Q: A tryptophan sits among the helices of this site, offering a broad aromatic face to a binder. It belongs to our target, a DUF6415 family natural product biosynthesis protein from an unclassified Streptomyces, and the binder is a nanobody.

Target sequence, possibly a single domain: MLGLLRRWAWTALDSEAVLDDVATALDGMTPSEEAIGTFVRRLRGHLMQLVDIAVSTRVRQKSAYADILIQQARALRAEEMPGGHHRGVPHLRRTAWFVSELLDQLVALGSIEGAA

Starting nanobody: QVQLQESGGGLVQTGGSLRLSCKASGRTSSIDDMAWSRQAPGKQREFVASILYFFDSTYYSGSVKGRFTVSRDNAKETVYLQMNDLKPEDSAVYYCAAIVRVSGGRRRAKADYWGRGTQVTVSS

Backbone model:
């Protein structure tokens, strides 16, 4: 059993994959009902990874907006996964928006290498 | 380029209610998000609630969820914070913030503008 605080080893974020998923979700094409679940799961995964990076790099102390974004992301993450297409598309797009915004802030604050 | 004016603070007894207002002026069409934060003496500023304009969705800290409601009147460029069931630990200066899109810089840069705050004091 873990008796000591385990430091989480995290790998470099695949920022291109994140950006590709964001662009797909916000592109304006309505995804199929089958595709929504896959996209939502990936985007929620991206969001959780970005929140972990933000906390570990202490951006909350550096930026009031980043703190607001983290709190909004935590609230969104607590929402139940939507069922069906009509509830799924708005949730997909909100999730993609938060991923995009948090990524942009972490790049601007030097917590993540910018995609040049 | 965005100015914010809070109003509605004051003294209220435990269990009471207050409604704060935040009027935005200037380049308000670029506002993406409005938020409320608070700061008690000797404490760090903490998030209270926000409304994201794009989705018209609201978010709350755990300490105020269920008691506070943030809302928006687009016609008046005003955001409200309805505070019910107030407790002494809610006593603080309440600040309104606007998150605003700005041009230039890398990616979609944002700036935050803050009001001067309004005092809320909850007596036991």
């Amino acid at each position: 059993m873990l008796g000591l605080l385990r430091r989480w080893a995290w790998t470099a974020l695949d920022s291109e994959a994140v950006l590709d998923d964001v662009a797909t979700a916000l592109d304006g094409m309505t995804p199929s009902e089958e595709a929504i679940g896959t996209f939502v799961r990936r985007l929620r995964g991206h969001l959780m990874q970005l929140v972990d990076i933000a906390v570990s790099t202490r951006v909350r102390q550096k930026s009031a907006y980043a703190d607001i974004l983290i709190q909004q992301a935590r609230a969104l993450r607590a929402e139940e996964m939507p069922g069906g297409h009509h509830r799924g598309v708005p949730h997909l797009r909100r999730t993609a928006w938060f991923v995009s915004e948090l990524l942009d802030q972490l790049v601007a604050l030097g917590s993540i290498e910018g995609a040049a | 380029q965005v100015q914010l004016q809070e109003s509605g603070g004051g003294l209220v007894q435990t269990g009471g209610s207050l409604r704060l207002s935040c009027k935005a002026s200037g380049r308000t069409s670029s506002i993406d998000d409005m938020a409320w934060s608070r700061q008690a003496p000797g404490k760090q500023r903490e998030f209270v609630a926000s409304i994201l304009y794009f989705f018209d969705s609201t978010y709350y800290s755990g300490s105020v969820k269920g008691r506070f409601t943030v809302s928006r009147d687009n016609a008046k460029e005003t955001v409200y914070l309805q505070m019910n069931d107030l407790k002494p630990e809610d006593s603080a200066v309440y600040y309104c913030a606007a998150i605003v899109r700005v041009s230039g810089g890398r990616r979609r840069a944002k700036a935050d503008y803050w009001g001067r705050g309004t005092q809320v004091t909850v007596s036991s």

How should I read the comparisons?

A: All structures and binding outcomes here are computed, not measured. Each step makes substitutions in the parent, the best nanobody so far, and is compared with it. Numbering runs sequentially along each chain, without an antibody scheme.

Q: Is there any binding benefit from Asp32 to Asn with Asp112 to Glu?

A: None, the pair is a large predicted liability. In the parent, Asp32 in CDR1 has no stable contact, and Asp112 in CDR3 only grazes the target's Ala64. The variant cannot be placed reliably on the target, which such marginal contacts don't explain.

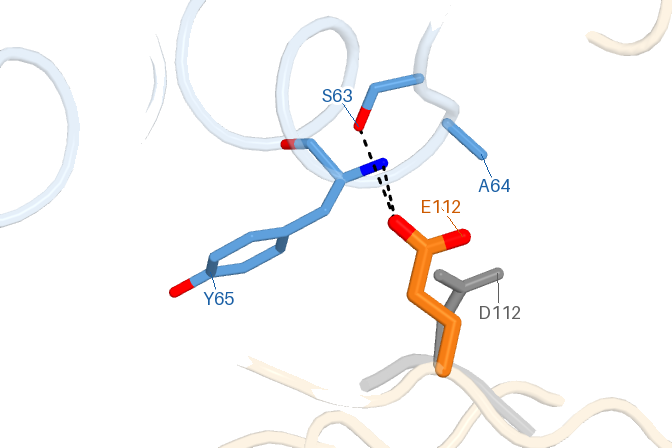
Asp112 to Glu near Ser63, Ala64 and Tyr65, with the old side chain gray, the new one orange and target residues blue. Only one of the repeated predictions is pictured each time, with dashes for its possible hydrogen bonds; the text follows the consensus of the predictions, so the two can differ.

Q: With Leu52 to Ser and Ile99 to Tyr, is binding better, worse or the same?

A: Far worse, by prediction. Leu52 in CDR2 rests against the target's Trp97 and Phe98, and Ile99 in CDR3 against its Tyr65. No dependable pose emerges. Serine may leave the aromatic rings uncovered, or tyrosine may crowd its neighbors.

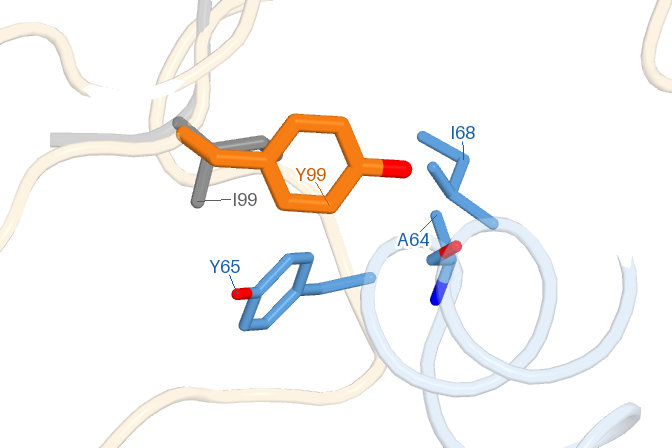
Ile99 to Tyr, overlaid on the parent's pose, with target Ala64, Tyr65 and Ile68.

Q: If I drop Asp33 to Val with Phe54 to Ala, do I miss a better binder?

A: No, predicted binding is about the same, so the parent stays. Asp33 in CDR1 brushes the target's Tyr65 and Gln72, while valine brushes Gln72 and Trp97. Position 54 in CDR2 has no stable contact either way. The binder's Ser50 adds packing against Gln72, to no evident gain.

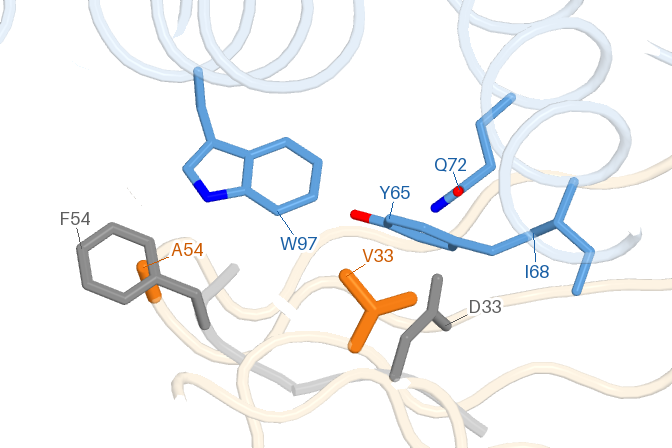
Asp33 to Val and Phe54 to Ala, with target Tyr65, Ile68, Gln72 and Trp97.

Q: Does Leu52 to Phe with Arg107 to Lys bring any benefit?

A: No, a large loss is predicted. The parent has Leu52 on the target's aromatic pair and Arg107, in CDR3, in a salt bridge with its Asp104. The new residues keep the hydrophobicity and the charge, yet the pose becomes uncertain. Shape may matter, though neither substitution can be singled out.

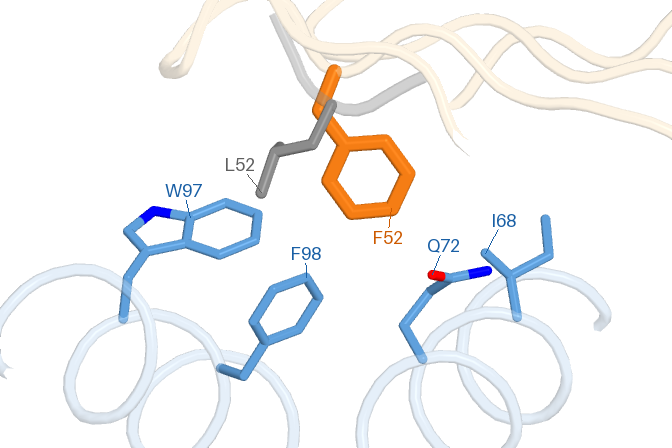
Leu52 to Phe, with target Ile68, Gln72, Trp97 and Phe98.

Q: How does Phe54 to Ala with Ala109 to Glu compare with the parent?

A: Better in the prediction, and it becomes the parent. Neither position holds a stable contact before or after, and the binder's Arg107 loses its salt bridge to the target's Asp104, so contacts don't explain the gain. Glu109 might temper the arginine-rich CDR3, but its effect is not isolated.

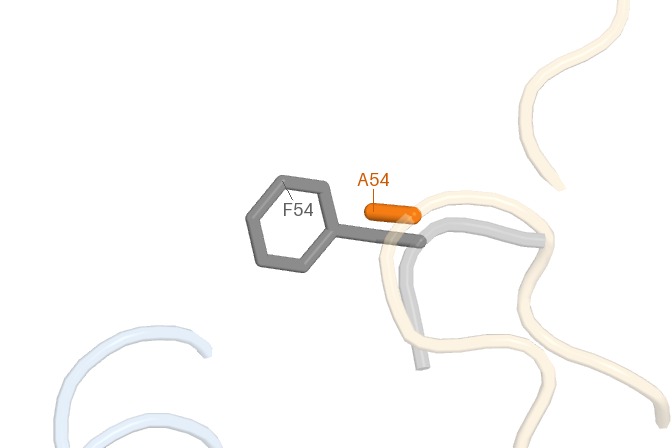
Phe54 to Ala, with no target residue close enough to be drawn.

Q: Would skipping Tyr59 to Ile with Ile99 to Trp cost me a better binder?

A: No, predicted binding falls steeply. Tyr59 in CDR2 lies against the target's Gln72, Ala75, Leu76 and Phe98 and hydrogen bonds to its Arg94. Isoleucine lacks both ring and hydroxyl, while tryptophan adds much bulk beside the target's Tyr65. Either could account for the lack of a reliable pose.

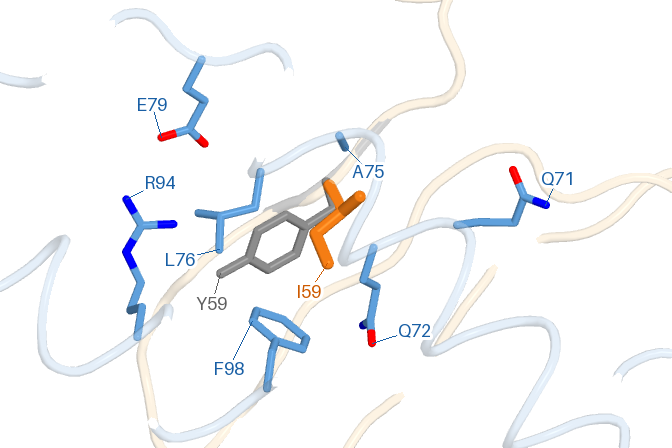
Tyr59 to Ile, overlaid on the parent's pose, with target Gln72, Ala75, Leu76, Arg94 and Phe98.

Q: Is anything gained from Ile99 to Val with Lys110 to Arg?

A: No, the pair is predicted to be far worse. Both positions still touch the target's Tyr65, position 110 in CDR3 keeps its salt bridge to Glu101, and the binder's Arg107 regains the target's Asp104. The contacts don't account for the loss, although the smaller valine may fill its space less well.

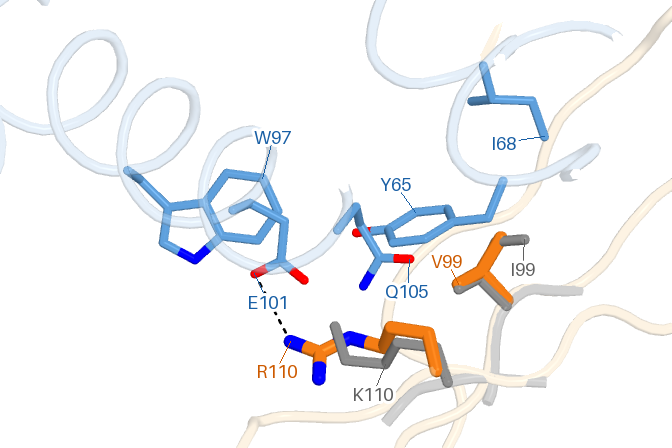
Lys110 to Arg and Ile99 to Val, with target Tyr65, Ile68, Trp97 and Glu101.

Q: Is Leu52 to Thr with Ile99 to Leu better, worse or level?

A: Much worse, as modelled, with no trustworthy pose. Threonine is shorter and more polar than the leucine covering the target's Trp97 and Phe98. Leucine at 99 keeps isoleucine's size but branches differently, which might spoil the fit against the target's Tyr65.

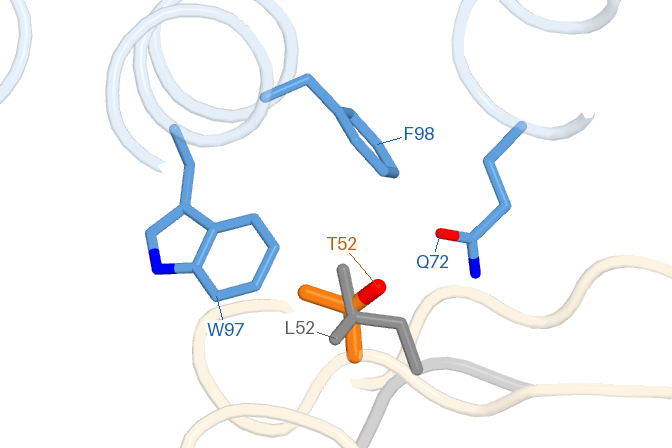
Leu52 to Thr, with target Gln72, Trp97 and Phe98.

Q: I'm tempted to drop Asp33 to Glu with Leu52 to Tyr. Would I miss an improvement?

A: No, expected binding declines sharply, and the complex has no clear arrangement. Glutamate extends a negative charge that only skims the target in the parent. Tyrosine brings bulk and a hydroxyl to the hydrophobic contact with the target's Trp97 and Phe98. Either may be unwelcome.

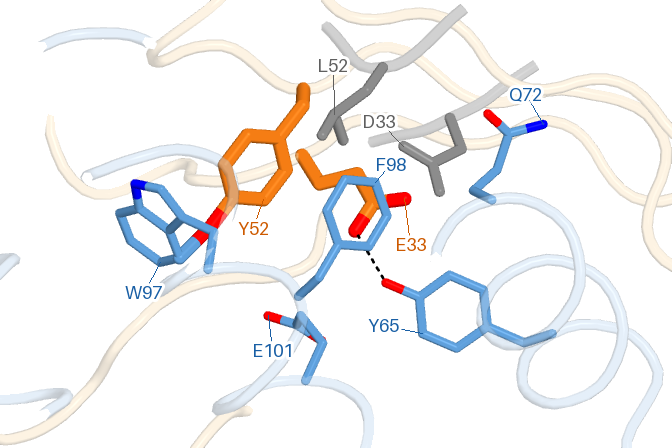
Leu52 to Tyr and Asp33 to Glu, with target Tyr65, Gln72, Trp97 and Phe98.

Q: Any benefit from Ser57 to Ile with Ile99 to Val?

A: None, the predicted loss is large. In the parent, Ser57 in CDR2 just reaches the target's Arg94, and Ile99 meets its Tyr65. The variant finds no convincing pose. Valine at 99 now features in poor results with different partners, which casts suspicion on it without isolating it.

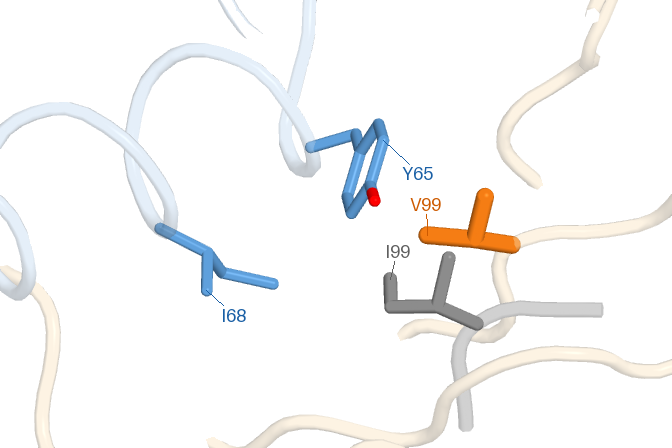
Ile99 to Val, with target Tyr65 and Ile68.

Q: Where does Tyr53 to Ser with Glu109 to Arg stand against the parent?

A: It is predicted to be worse. Position 53 in CDR2 has no stable contact either way. Arg109 newly touches the target's Ala108, and the binder's Arg107 and Arg108 gain salt bridges to the target's Asp104 and Glu101. However, the binder's Tyr59 loses its hydrogen bond to Arg94, and Arg108 its packing on Asp104. Those losses may outweigh the added charge pairs.

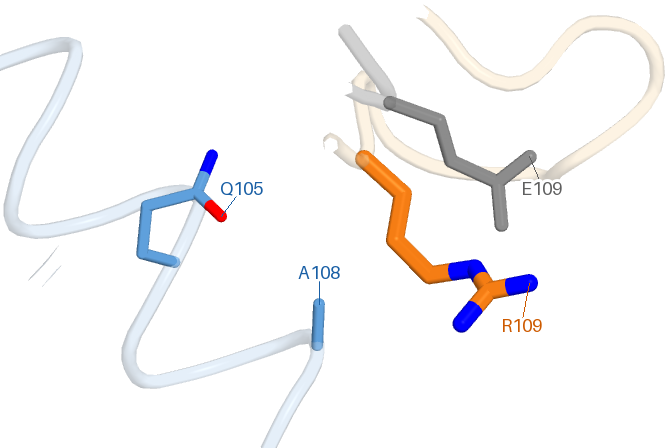
Glu109 to Arg, with target Gln105 and Ala108.

Q: If I leave out Ala35 to Asp with Ser50 to Phe, do I lose a better binder?

A: No, computed binding declines, and the nanobody sits differently. In the parent, Ala35 in CDR1 nestles against the target's Ile68, and Ser50 in CDR2 hydrogen bonds to its Gln72. Asp35 has no stable contact, while Phe50 meets the target's Tyr65, Trp97 and Phe98 instead. The parent's fit may need small residues here.

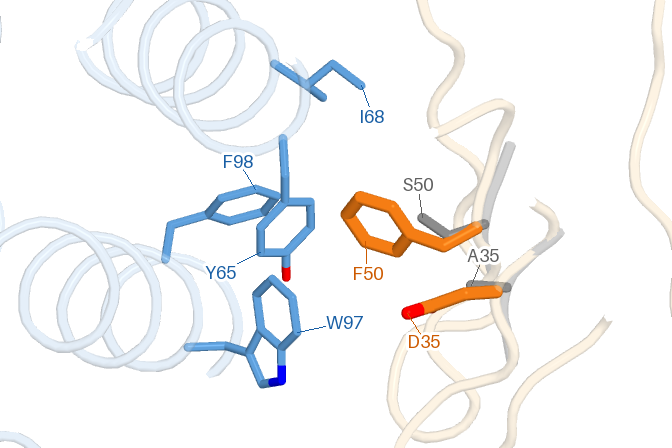
Ser50 to Phe and Ala35 to Asp, with the parent overlaid on the new pose beside target Tyr65, Ile68, Trp97 and Phe98.

Q: Does binding benefit from Phe55 to Gln with Tyr59 to Phe?

A: No, it is predicted to suffer greatly, and no reliable pose remains. Phe55 in CDR2 lies against the target's Arg93, Arg94 and Trp97, surfaces well suited to an aromatic ring. Glutamine removes that ring, and phenylalanine at 59 removes the hydroxyl that probably bonds to Arg94. Both losses could contribute.

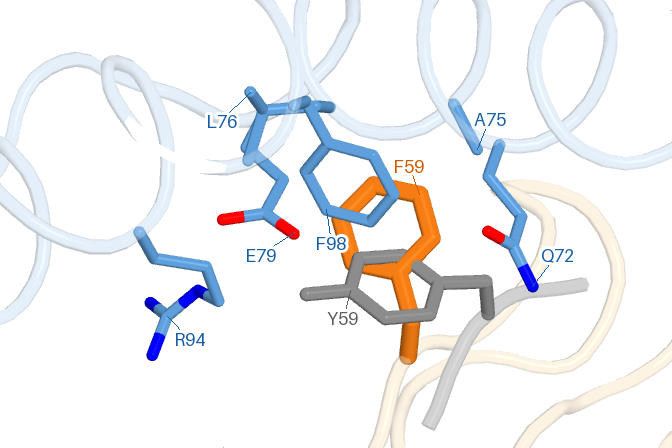
Tyr59 to Phe, with target Gln72, Ala75, Leu76, Arg94 and Phe98.

Q: Is Ser57 to Trp with Tyr59 to Gly better, worse or the same?

A: Far worse, the prediction says. Trp57 spreads over the target's Arg93, Arg94 and Trp97, well beyond serine's light touch, but the binder's Phe55 loses those arginines. Gly59 keeps none of tyrosine's contacts. The new ring seems to compete with Phe55, and new backbone hydrogen bonds elsewhere apparently don't compensate.

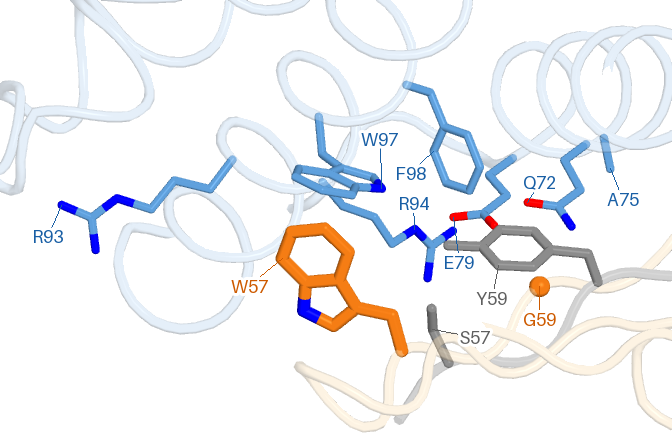
Tyr59 to Gly and Ser57 to Trp, with target Gln72, Ala75, Arg93, Arg94, Trp97 and Phe98.

Q: Would dropping Asp33 to Asn with Met34 to Val mean missing a better binder?

A: Yes, predicted binding improves, and this becomes the parent. Asn33 hydrogen bonds to the target's Gln72, which aspartate only brushes, perhaps because an amide can donate as well as accept. Position 34 in CDR1 has no stable contact but could act indirectly. The binder's Ile99 and Asp112 also settle against the target's Ile68 and Ala64, respectively.

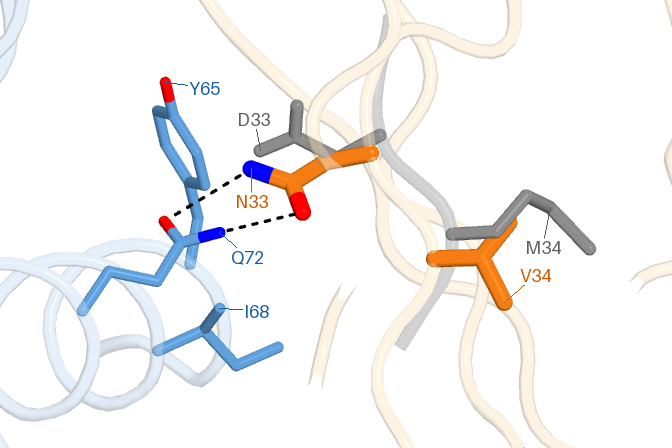
Asp33 to Asn and Met34 to Val, with target Tyr65, Ile68 and Gln72.

Q: Is there a benefit from Phe55 to Leu with Arg108 to Met?

A: None, the pair is a predicted liability. Leu55 keeps the target's Arg94 and Trp97 but loses Arg93. The binder's Arg108 hydrogen bonds to the target's Ser100 and forms salt bridges with Glu101 and Asp104. Methionine gives these up, merely resting on the target's Asp104 and Ala108 while keeping a backbone bond to Gln105. This acidic patch probably prefers a positive charge.

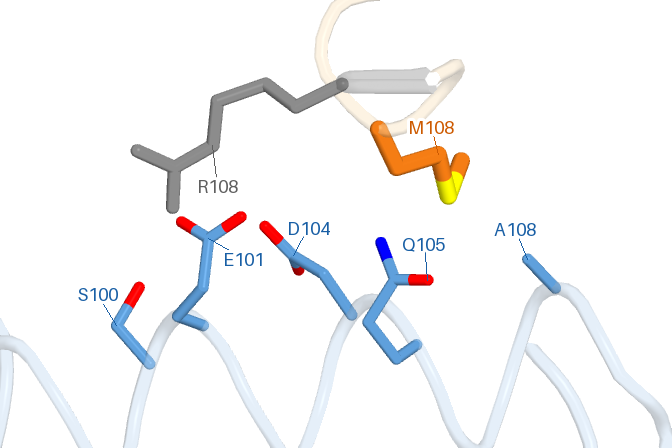
Arg108 to Met, with target Ser100, Glu101, Asp104, Gln105 and Ala108.

Q: How does Asn33 to Gln with Lys110 to Arg compare?

A: It is predicted to bind better and becomes the parent. Gln33 keeps the hydrogen bond to the target's Gln72, and Arg110 keeps lysine's contacts with Tyr65 and Glu101. The binder's framework Phe47 gains packing on Gln72, while the recent Ile99 and Asp112 contacts lapse. Longer side chains may fit more comfortably, though neither earns sole credit. The result also suggests that Val99 was the trouble in the earlier pairing with Arg110.

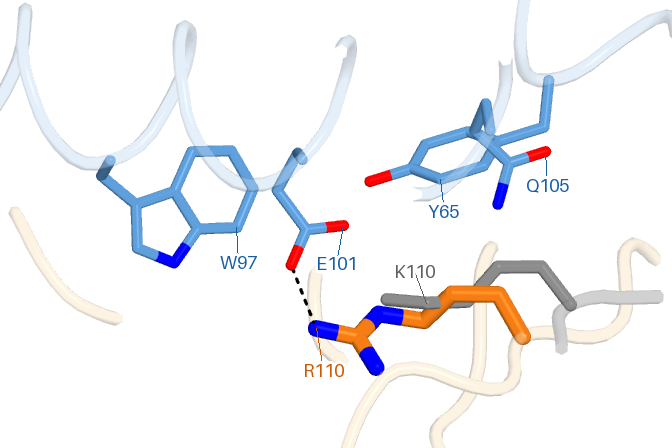
Lys110 to Arg, with target Tyr65, Trp97, Glu101 and Gln105.

Q: Would I miss a better binder by dropping Leu52 to Phe with Phe55 to Glu?

A: No, modelled binding declines. Phe52 keeps the target's Trp97 and Phe98 and adds Arg94, so a ring can fit here. Glu55 trades phenylalanine's broad packing for a salt bridge to Arg94. Meanwhile, the binder's Tyr59 loses its hydrogen bond to that arginine and its hold on Gln72 and Ala75. The charge pair seems a poor exchange.

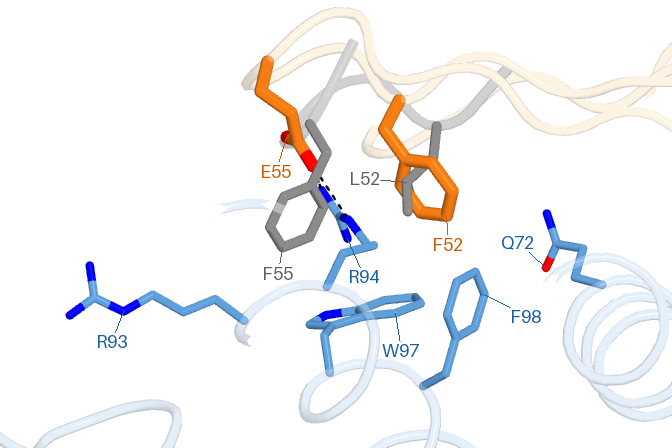
Leu52 to Phe and Phe55 to Glu, with target Gln72, Arg93, Arg94, Trp97 and Phe98.

Q: Any benefit from Arg108 to Thr with Arg110 to Tyr?

A: None, binding is predicted to weaken. Thr108 loses arginine's hold on the target's Ser100 and Asp104. Tyr110 still touches the target's Tyr65 and Glu101 but cannot form the salt bridge. Leaving those acids without their positive partners is the likely cost.

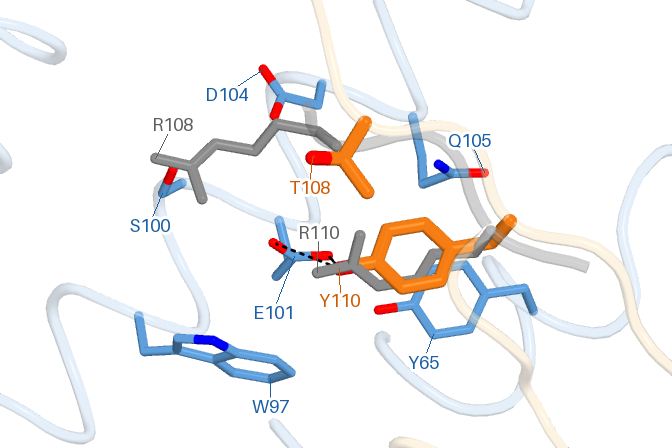
Arg110 to Tyr and Arg108 to Thr, with target Tyr65, Ser100, Glu101 and Asp104.

Q: Which design comes out best overall?

A: The one carrying Asp33 to Gln, Met34 to Val, Phe54 to Ala, Ala109 to Glu and Lys110 to Arg. It is predicted to bind far better than the start, with moderate confidence in the modelled interface.

Final nanobody: QVQLQESGGGLVQTGGSLRLSCKASGRTSSIDQVAWSRQAPGKQREFVASILYAFDSTYYSGSVKGRFTVSRDNAKETVYLQMNDLKPEDSAVYYCAAIVRVSGGRRRERADYWGRGTQVTVSS

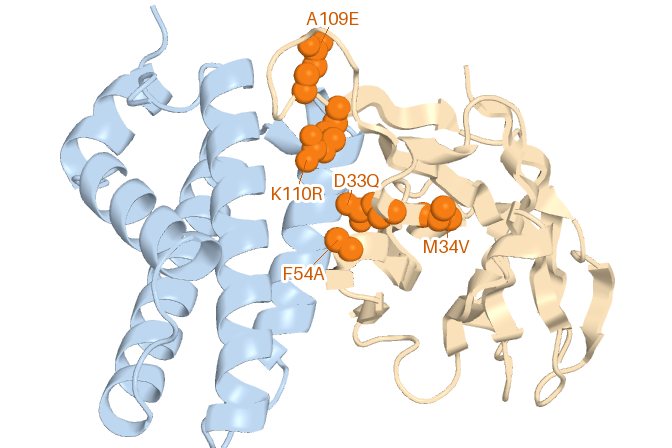
The final complex, with the target pale blue, the binder pale orange and side chains that differ from the start as orange spheres.

Q: What does this target want from a binder?

A: The predictions favor hydrophobic packing bordered by specific polar partners, though the paired substitutions make each preference an inference. In the binder's CDR2, they favor Leu52 on the target's Trp97 and Phe98, aromatic Phe55 against Arg93, Arg94 and Trp97, and Tyr59 spanning Gln72 to Phe98 while bonding to Arg94. The target's Gln72 suits an amide at binder position 33 and a small Ser50, and its Ile68 suits a small Ala35. Framework Phe47 and Trp114 complete the packing.

In CDR3, the predictions favor Ile99 against the target's Tyr65, with positive side chains at 108 and 110 facing its Asp104 and Glu101. They disfavor resizing or reshaping Ile99, replacing Leu52 with a polar residue, removing the ring at 55 or the tyrosine at 59, and neutralizing 108 or 110. They also give no reason to chase extra salt bridges at the expense of these contacts.